Mutating a helical minibinder against a GPW/gp25 family protein

The starting design is a 70-residue minibinder that lays two helices against a GPW/gp25 family protein from Geobacteraceae, covering a site that is part helix and part strand.

Target sequence: MTIRTDSITSAEWSPKVGSPGEVVEDLADIDQCIGIILTTRPGSDPHRPLFGCDAWRYLDAPASVAIPNIVREVVDAVEMWEPRIDLVRVVPAVSGGQVTISIEWKLKVDEKAASTSEVKLVRPA

Starting binder sequence: SSEKEKRKLKHLENAMEDVELIKKNMKALKKVLKSDDIEKKEKEEKKEQILTLIYGNTANFPWHMEKIAQ

The predicted pose of the binder on its target:
Amino acid sequence: MTIRTDSITSAEWSPKVGSPGEVVEDLADIDQCIGIILTTRPGSDPHRPLFGCDAWRYLDAPASVAIPNIVREVVDAVEMWEPRIDLVRVVPAVSGGQVTISIEWKLKVDEKAASTSEVKLVRPA
Amino acid sequence: SSEKEKRKLKHLENAMEDVELIKKNMKALKKVLKSDDIEKKEKEEKKEQILTLIYGNTANFPWHMEKIAQ
Repeated sequence: MTIRTDSITSAEWSPKVGSPGEVVEDLADIDQCIGIILTTRPGSDPHRPLFGCDAWRYLDAPASVAIPNIVREVVDAVEMWEPRIDLVRVVPAVSGGQVTISIEWKLKVDEKAASTSEVKLVRPA
Repeated sequence: SSEKEKRKLKHLENAMEDVELIKKNMKALKKVLKSDDIEKKEKEEKKEQILTLIYGNTANFPWHMEKIAQ
């Protein structure tokens, strides 16, 4: 997994403040949360039945159909479940029958703090 | 509000970058399509990879424009 970051001054989901060491931990936490959102199917967690992302539904479709639908589903899910960030771009890539999604994002509290998360989608068993 | 307009400007900037990525990847695809010195299997793999990027770049532009229109 590759994470790109720019310098940032705060990273906590709080309008206030974080220290530089806490900023690094928050970026990693957000990266992990994005991964969980994208790899969880709605309904698979009975305590949070709406949580997750439906991008998995399109893994078997041709790229011309799959890619636009994956982008839409990822944007919708991340905006719903990860409120600390603004999305910049969602880039799916197909290689060897796998789909890897690159998600570029910025912290809402500090727009100069940007990162990229990479998430692999797995086909249903 | 001023914050709403700032967010719309960021979406516009992101959409403008999507256009540049589309142009870059279309040039790369054109180069692959014109190439005669690449093994046929490798050429098809490169075509598929670049097309996937173009589909993704193209899919990102509309949702940024939607945010601007709101």

The binder's first helix gathers around target strand residue R89. Binder E17 and D18 form salt bridges with it, E17 and L21 rest against it, and N14 makes a backbone hydrogen bond with it while touching target V88. Binder K10 pairs with target E111 in a loop.

The second helix spans both parts of the site. Binder T52, Y55, A59 and W63 line the target's helical stretch from A63 to V75, and binder K67 pairs with target E79. Binder N60 and H64 hydrogen-bond to the strand backbone at target V90 and V88, respectively.

All structures and outcomes here are computed predictions, not assay measurements. Each mutant is built on the best design so far, called the incumbent, and mutations always refer to the binder.

The predicted affinity of N60->S shows a large decline from the starting design, which remains the incumbent. The asparagine lies against target R89 and V90 and bonds to the V90 backbone. With serine, the binder cannot be placed reliably, so there are no new contacts to inspect. Plausibly, the shorter side chain cannot reproduce the asparagine's fit against the strand.

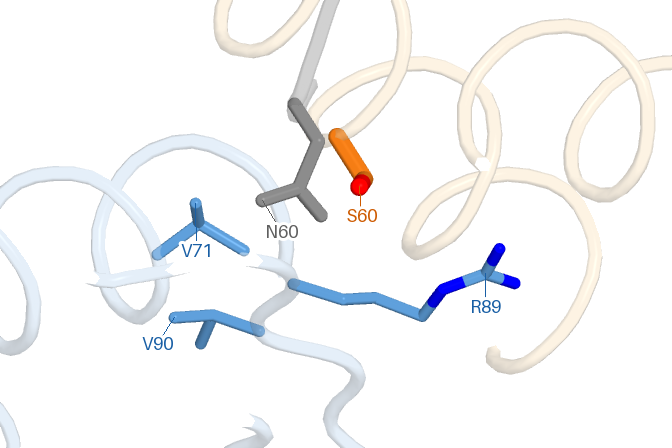
Binder N60->S beside target V71, R89 and V90, with the old side chain gray, the new one orange and target residues blue. Each close-up shows one of several predicted models, with close polar atoms joined by dashes; the description keeps to bonds found in a majority of the models.

Applied to this binder, L53->M is predicted to be neutral, and it is not kept. The leucine, on the second helix, only grazes target V91, and methionine finds no lasting partner. Binder T52 also loses its contact with target A93, at no apparent cost.

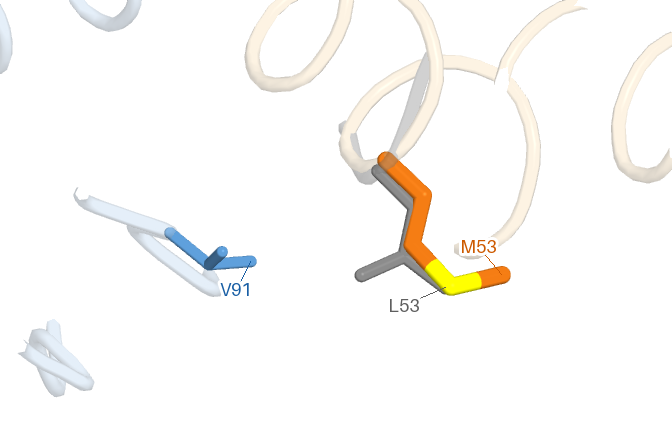
Binder L53->M near target V91.

With K67->R, modelled binding appears enhanced, and this mutant becomes the incumbent. Both side chains form a salt bridge with target E79, so the contacts alone do not explain the gain. Arginine's longer reach and broad guanidinium group may offer better geometry for pairing with a carboxylate.

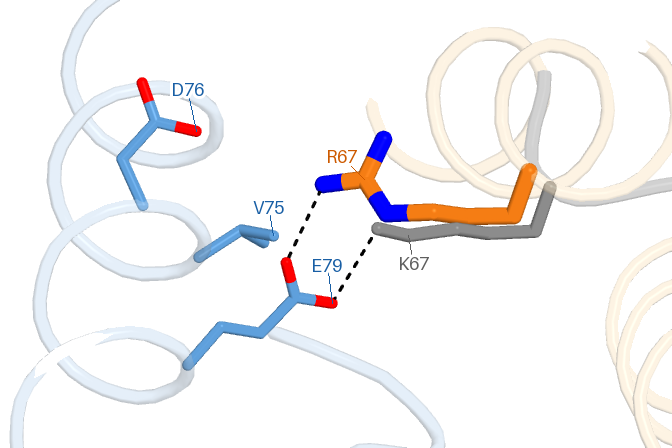
Binder K67->R with target V75, D76 and E79.

For H64->F, predicted affinity falls below the incumbent's, so histidine stays. Phenylalanine lies against target V88 and R89 but cannot make histidine's hydrogen bond to the V88 backbone. Binder N14 picks up a bond to that backbone, while binder E17 and L21 slip off target R89 and binder T52 leaves target I67. A nonpolar ring seems a poor exchange for a polar contact here.

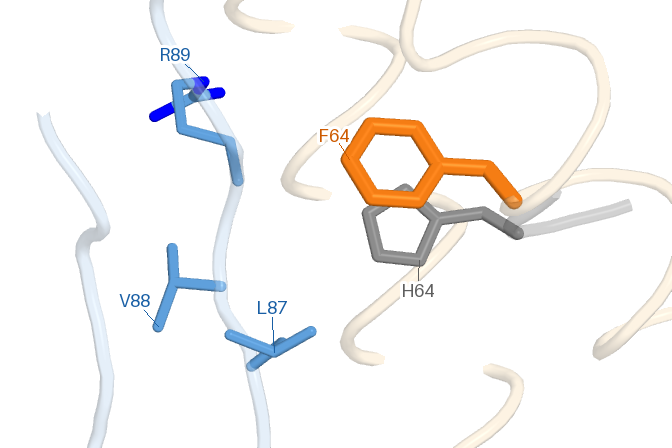
Binder H64->F with target L87, V88 and R89.

G56->A is predicted to benefit binding and joins R67 in the incumbent. The glycine, on the second helix, only brushes target I67, V90 and P92. Alanine settles against target V91, and binder H64 regains packing against target V88 that the previous incumbent lacked. The added methyl probably fills a small gap, and it may also steady the helix.

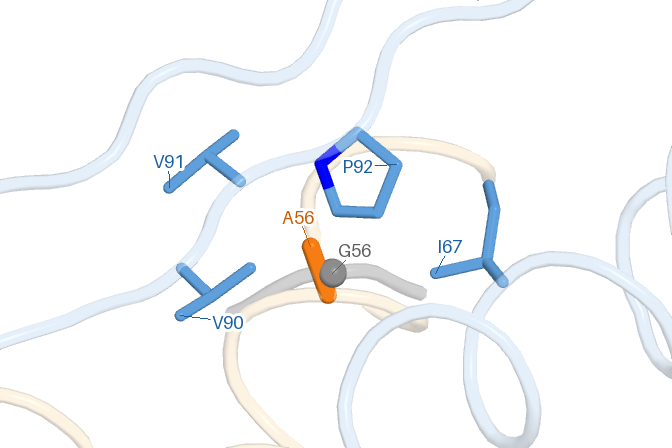
Binder G56->A among target I67, V90, V91 and P92.

In the presence of R7->K, computed binding appears unaffected, and the incumbent stands. Neither side chain at this first-helix position keeps hold of the target, and the positive charge is conserved.

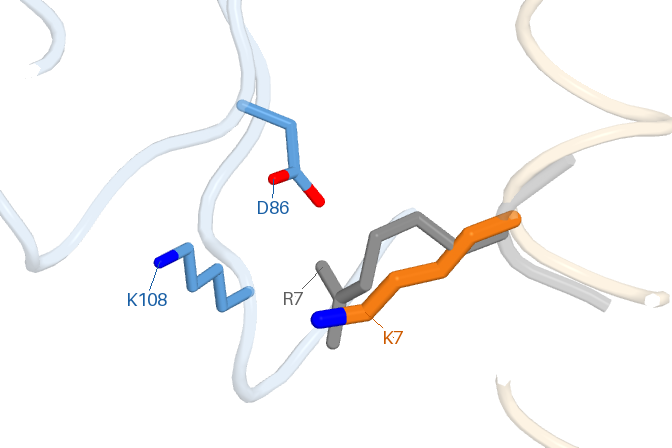
Binder R7->K with target D86 and K108.

W63->Y brings a decline in predicted affinity and is set aside. Tryptophan covers target V75 and L87, linking helix and strand. Tyrosine keeps both contacts and adds packing and a hydrogen bond with target E79. The larger indole may cover this hydrophobic patch better, and a new hydrogen bond need not repay the cost of stripping water from its partners.

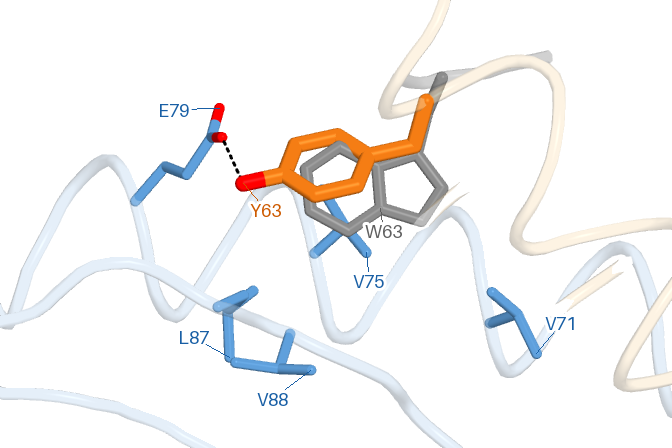
Binder W63->Y with target V71, V75, E79, L87 and V88.

E17->D is expected to be neutral for binding and is not carried forward. In the incumbent, the glutamate leans on target R89 but no longer shows its original salt bridge. The shorter aspartate hardly reaches that arginine, suggesting that this packing contributes little.

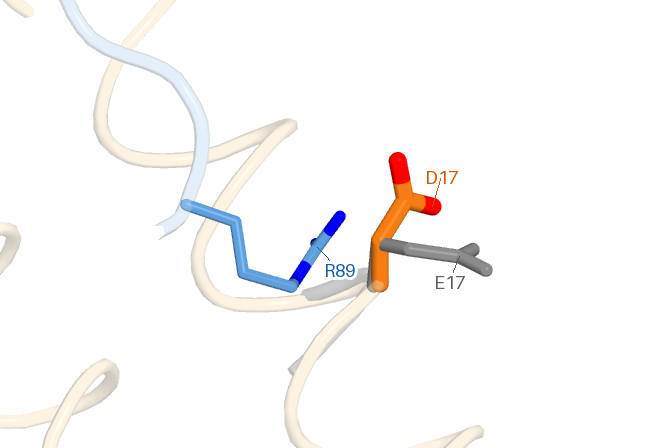
Binder E17->D beside target R89.

With N60->E, modelled binding appears greatly diminished, and asparagine is retained. Glutamate preserves the contacts with target R89 and V90, including a backbone hydrogen bond, and adds target V71. Elsewhere, binder T52 and A56 gain target P92 and binder Y55 gains target P68, but A56 loses target V91 and binder H64 loses both its bond and its packing with target V88. A longer, charged side chain may be costly to bury and may unsettle its neighbors.

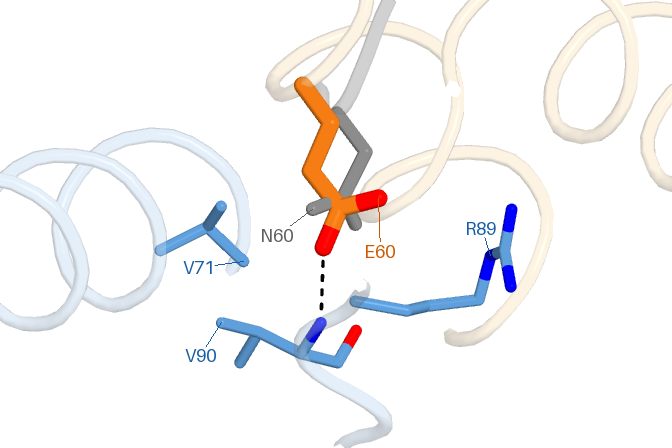
Binder N60->E with target V71, R89 and V90.

Predicted affinity for H64->L drops far below that of the incumbent, which stays. Histidine both touches target V88 and bonds to its backbone, whereas leucine scarcely meets it. A restored salt bridge between binder E17 and target R89 does not compensate. Leucine and phenylalanine both lack the hydrogen bond, and leucine's poorer packing may explain its larger loss.

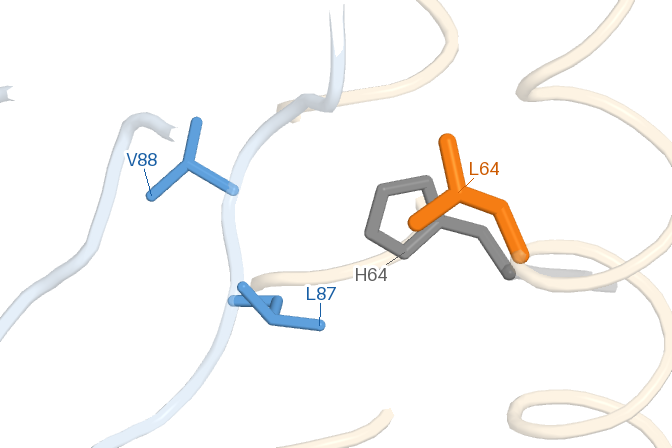
Binder H64->L with target L87 and V88.

N60->W is predicted to be highly detrimental to binding and is discarded. In place of asparagine's strand contacts, tryptophan lies against V71, R72 and V75 of the target helix, and the binder shifts. Binder E48 reaches target V94 and binder T52 and A56 reach target P92, while binder K10 loses its salt bridge and N14 its hold on the strand. The indole seems too bulky for the original arrangement.

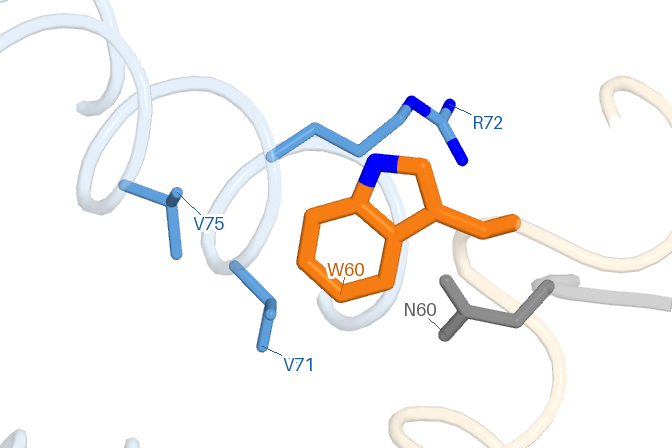
Binder N60->W with target V71, R72 and V75, the old binder overlaid on the new pose.

With K10->Q, computed binding appears unchanged, so lysine remains. Its salt bridge with target E111 gives way to a glancing contact. This pairing with a loop is apparently dispensable, perhaps because water competes well for both charges.

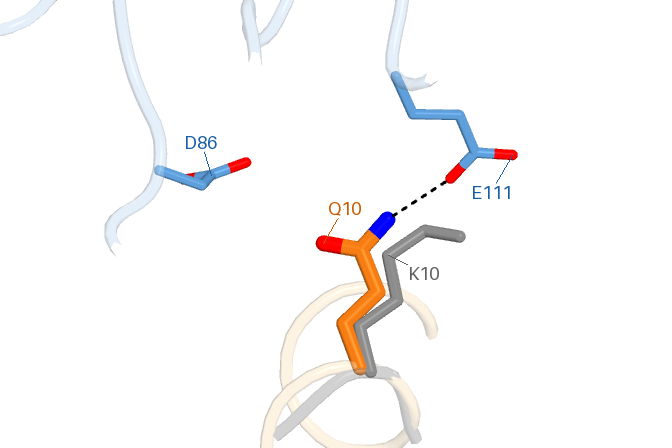
Binder K10->Q with target D86 and E111.

Y55->L shows no real departure from the incumbent in predicted affinity and is not adopted. Tyrosine rests on target A63, S64 and I67, while leucine keeps only A63 and I67. Covering those nonpolar side chains seems sufficient, with no need for a ring or hydroxyl.

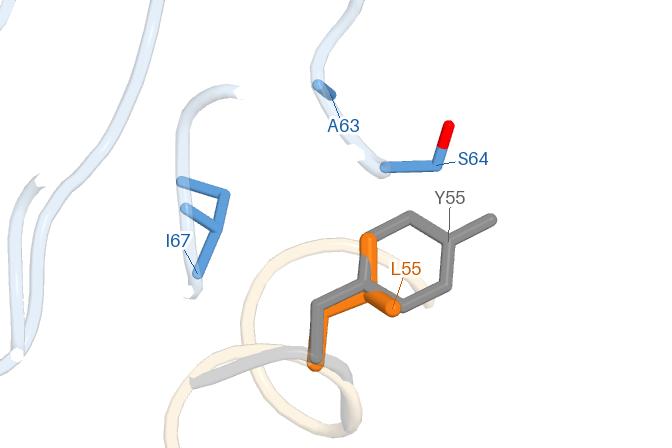
Binder Y55->L with target A63, S64 and I67.

Applied to the incumbent, D18->R is predicted to harm binding severely, and it is rejected. A salt bridge with target R89 is replaced by two positive charges close together. Binder N14 loses its contacts with target V88 and R89, and binder E17 also leaves R89, although binder W63 gains target V88. Repulsion probably pushes the first helix off the strand.

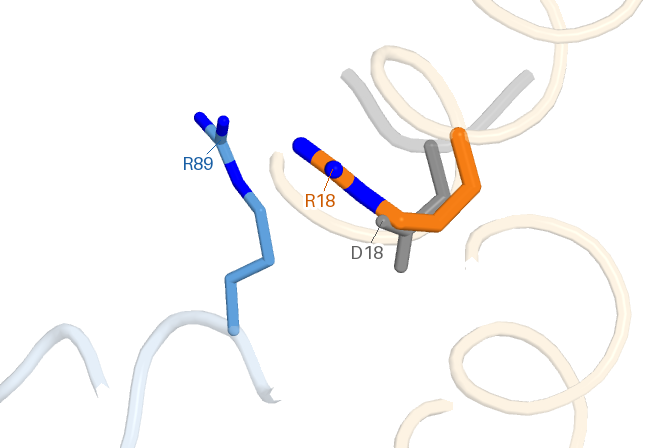
Binder D18->R beside target R89.

In the presence of P62->R, modelled binding appears stronger, making this mutant the incumbent. Neither residue has a lasting contact with the target, but binder R67 now forms an additional salt bridge with target D76. The effect is probably indirect: proline disrupts helical backbone hydrogen bonding, so replacing it may let the end of the second helix sit better. Whether arginine itself matters is untested.

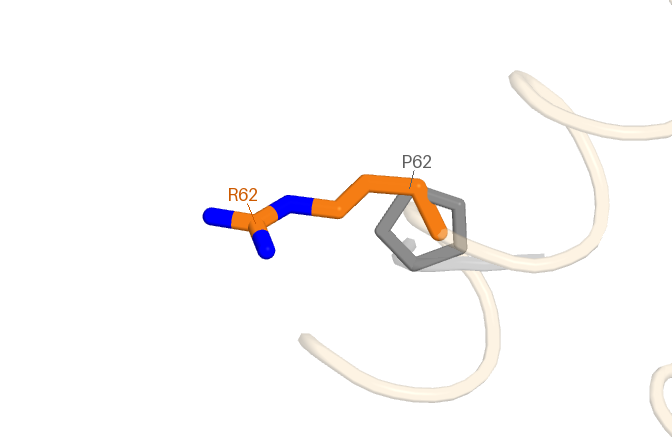
Binder P62->R, with no target residue near enough to be drawn.

Predicted affinity for T52->S is about level with the incumbent, and threonine stays. Its contact with target I67 dwindles to a light brush of target A63 and I67, so the lost methyl appears to contribute little.

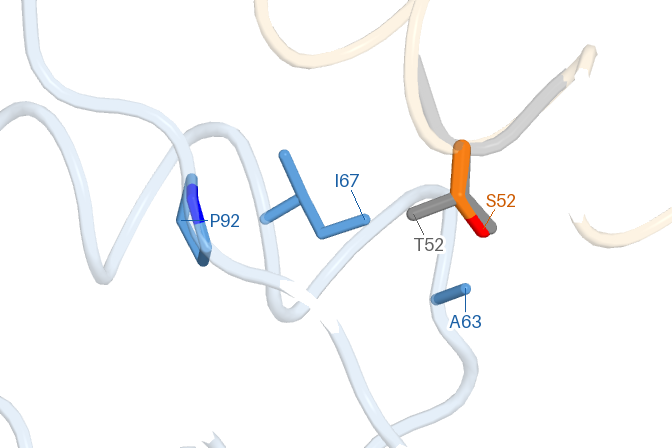
Binder T52->S with target A63, I67 and P92.

A59->E is predicted to be neutral for binding and is left out. Glutamate keeps alanine's contacts with target P68 and V71 and adds a salt bridge with target R72. The attraction may be offset by the cost of placing a charge beside nonpolar residues.

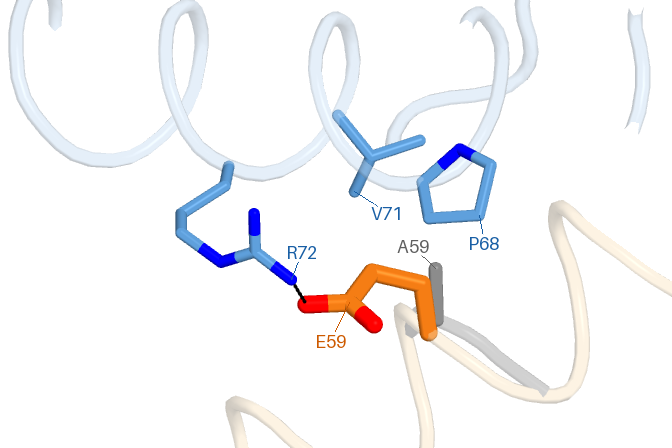
Binder A59->E with target P68, V71 and R72.

With N60->F, computed binding appears much weaker, and the incumbent holds. The ring touches target V75, L87, V88 and R89 but gives up the hydrogen bond to target V90. Binder W63 gains contacts with target D76 and E79, while binder N14 and E17 lose theirs with the strand. Taken with serine, glutamate and tryptophan, this suggests that the position needs asparagine's combination of size, neutrality and hydrogen bonding.

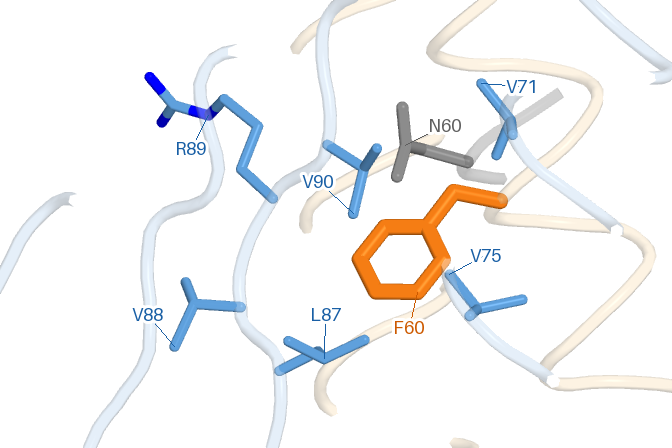
Binder N60->F with target V71, V75, L87, V88, R89 and V90.

The best design overall carries G56->A/P62->R/K67->R. It is predicted to bind far better than the starting design, and its interface is modelled with confidence.

Final binder sequence: SSEKEKRKLKHLENAMEDVELIKKNMKALKKVLKSDDIEKKEKEEKKEQILTLIYANTANFRWHMERIAQ

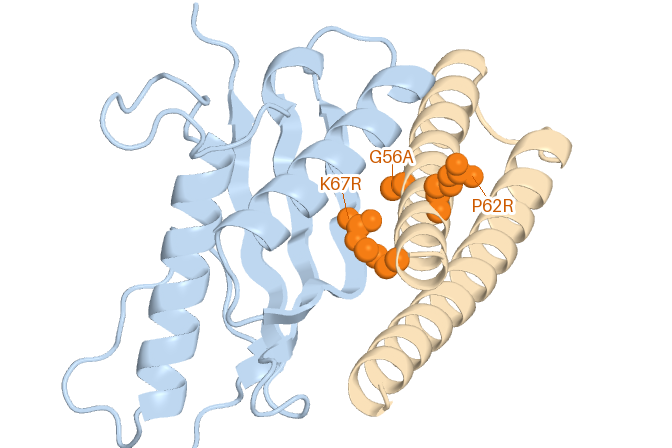
The whole final complex, with the target pale blue, the binder pale orange and the side chains that differ from the start as orange spheres.

Against this target, the predictions favor a binder that meets the strand with well-fitted polar groups: asparagine at binder position 60 for the target V90 backbone, histidine at 64 for the target V88 backbone, and aspartate at 18 opposite target R89. Around these, they favor tryptophan at 63 over target V75 and L87, alanine at 56 against target V91, arginine at 67 facing target D76 and E79, and arginine in place of proline at 62. Binder positions 7, 10, 17, 52, 53, 55 and 59 tolerate the substitutions tried.

The changes to avoid, by the same predictions, are a shorter, acidic or aromatic residue at 60, a nonpolar one at 64, tyrosine at 63 and a positive charge at 18. Extra contacts elsewhere do not rescue the mutants that lose their modelled hold on the target strand.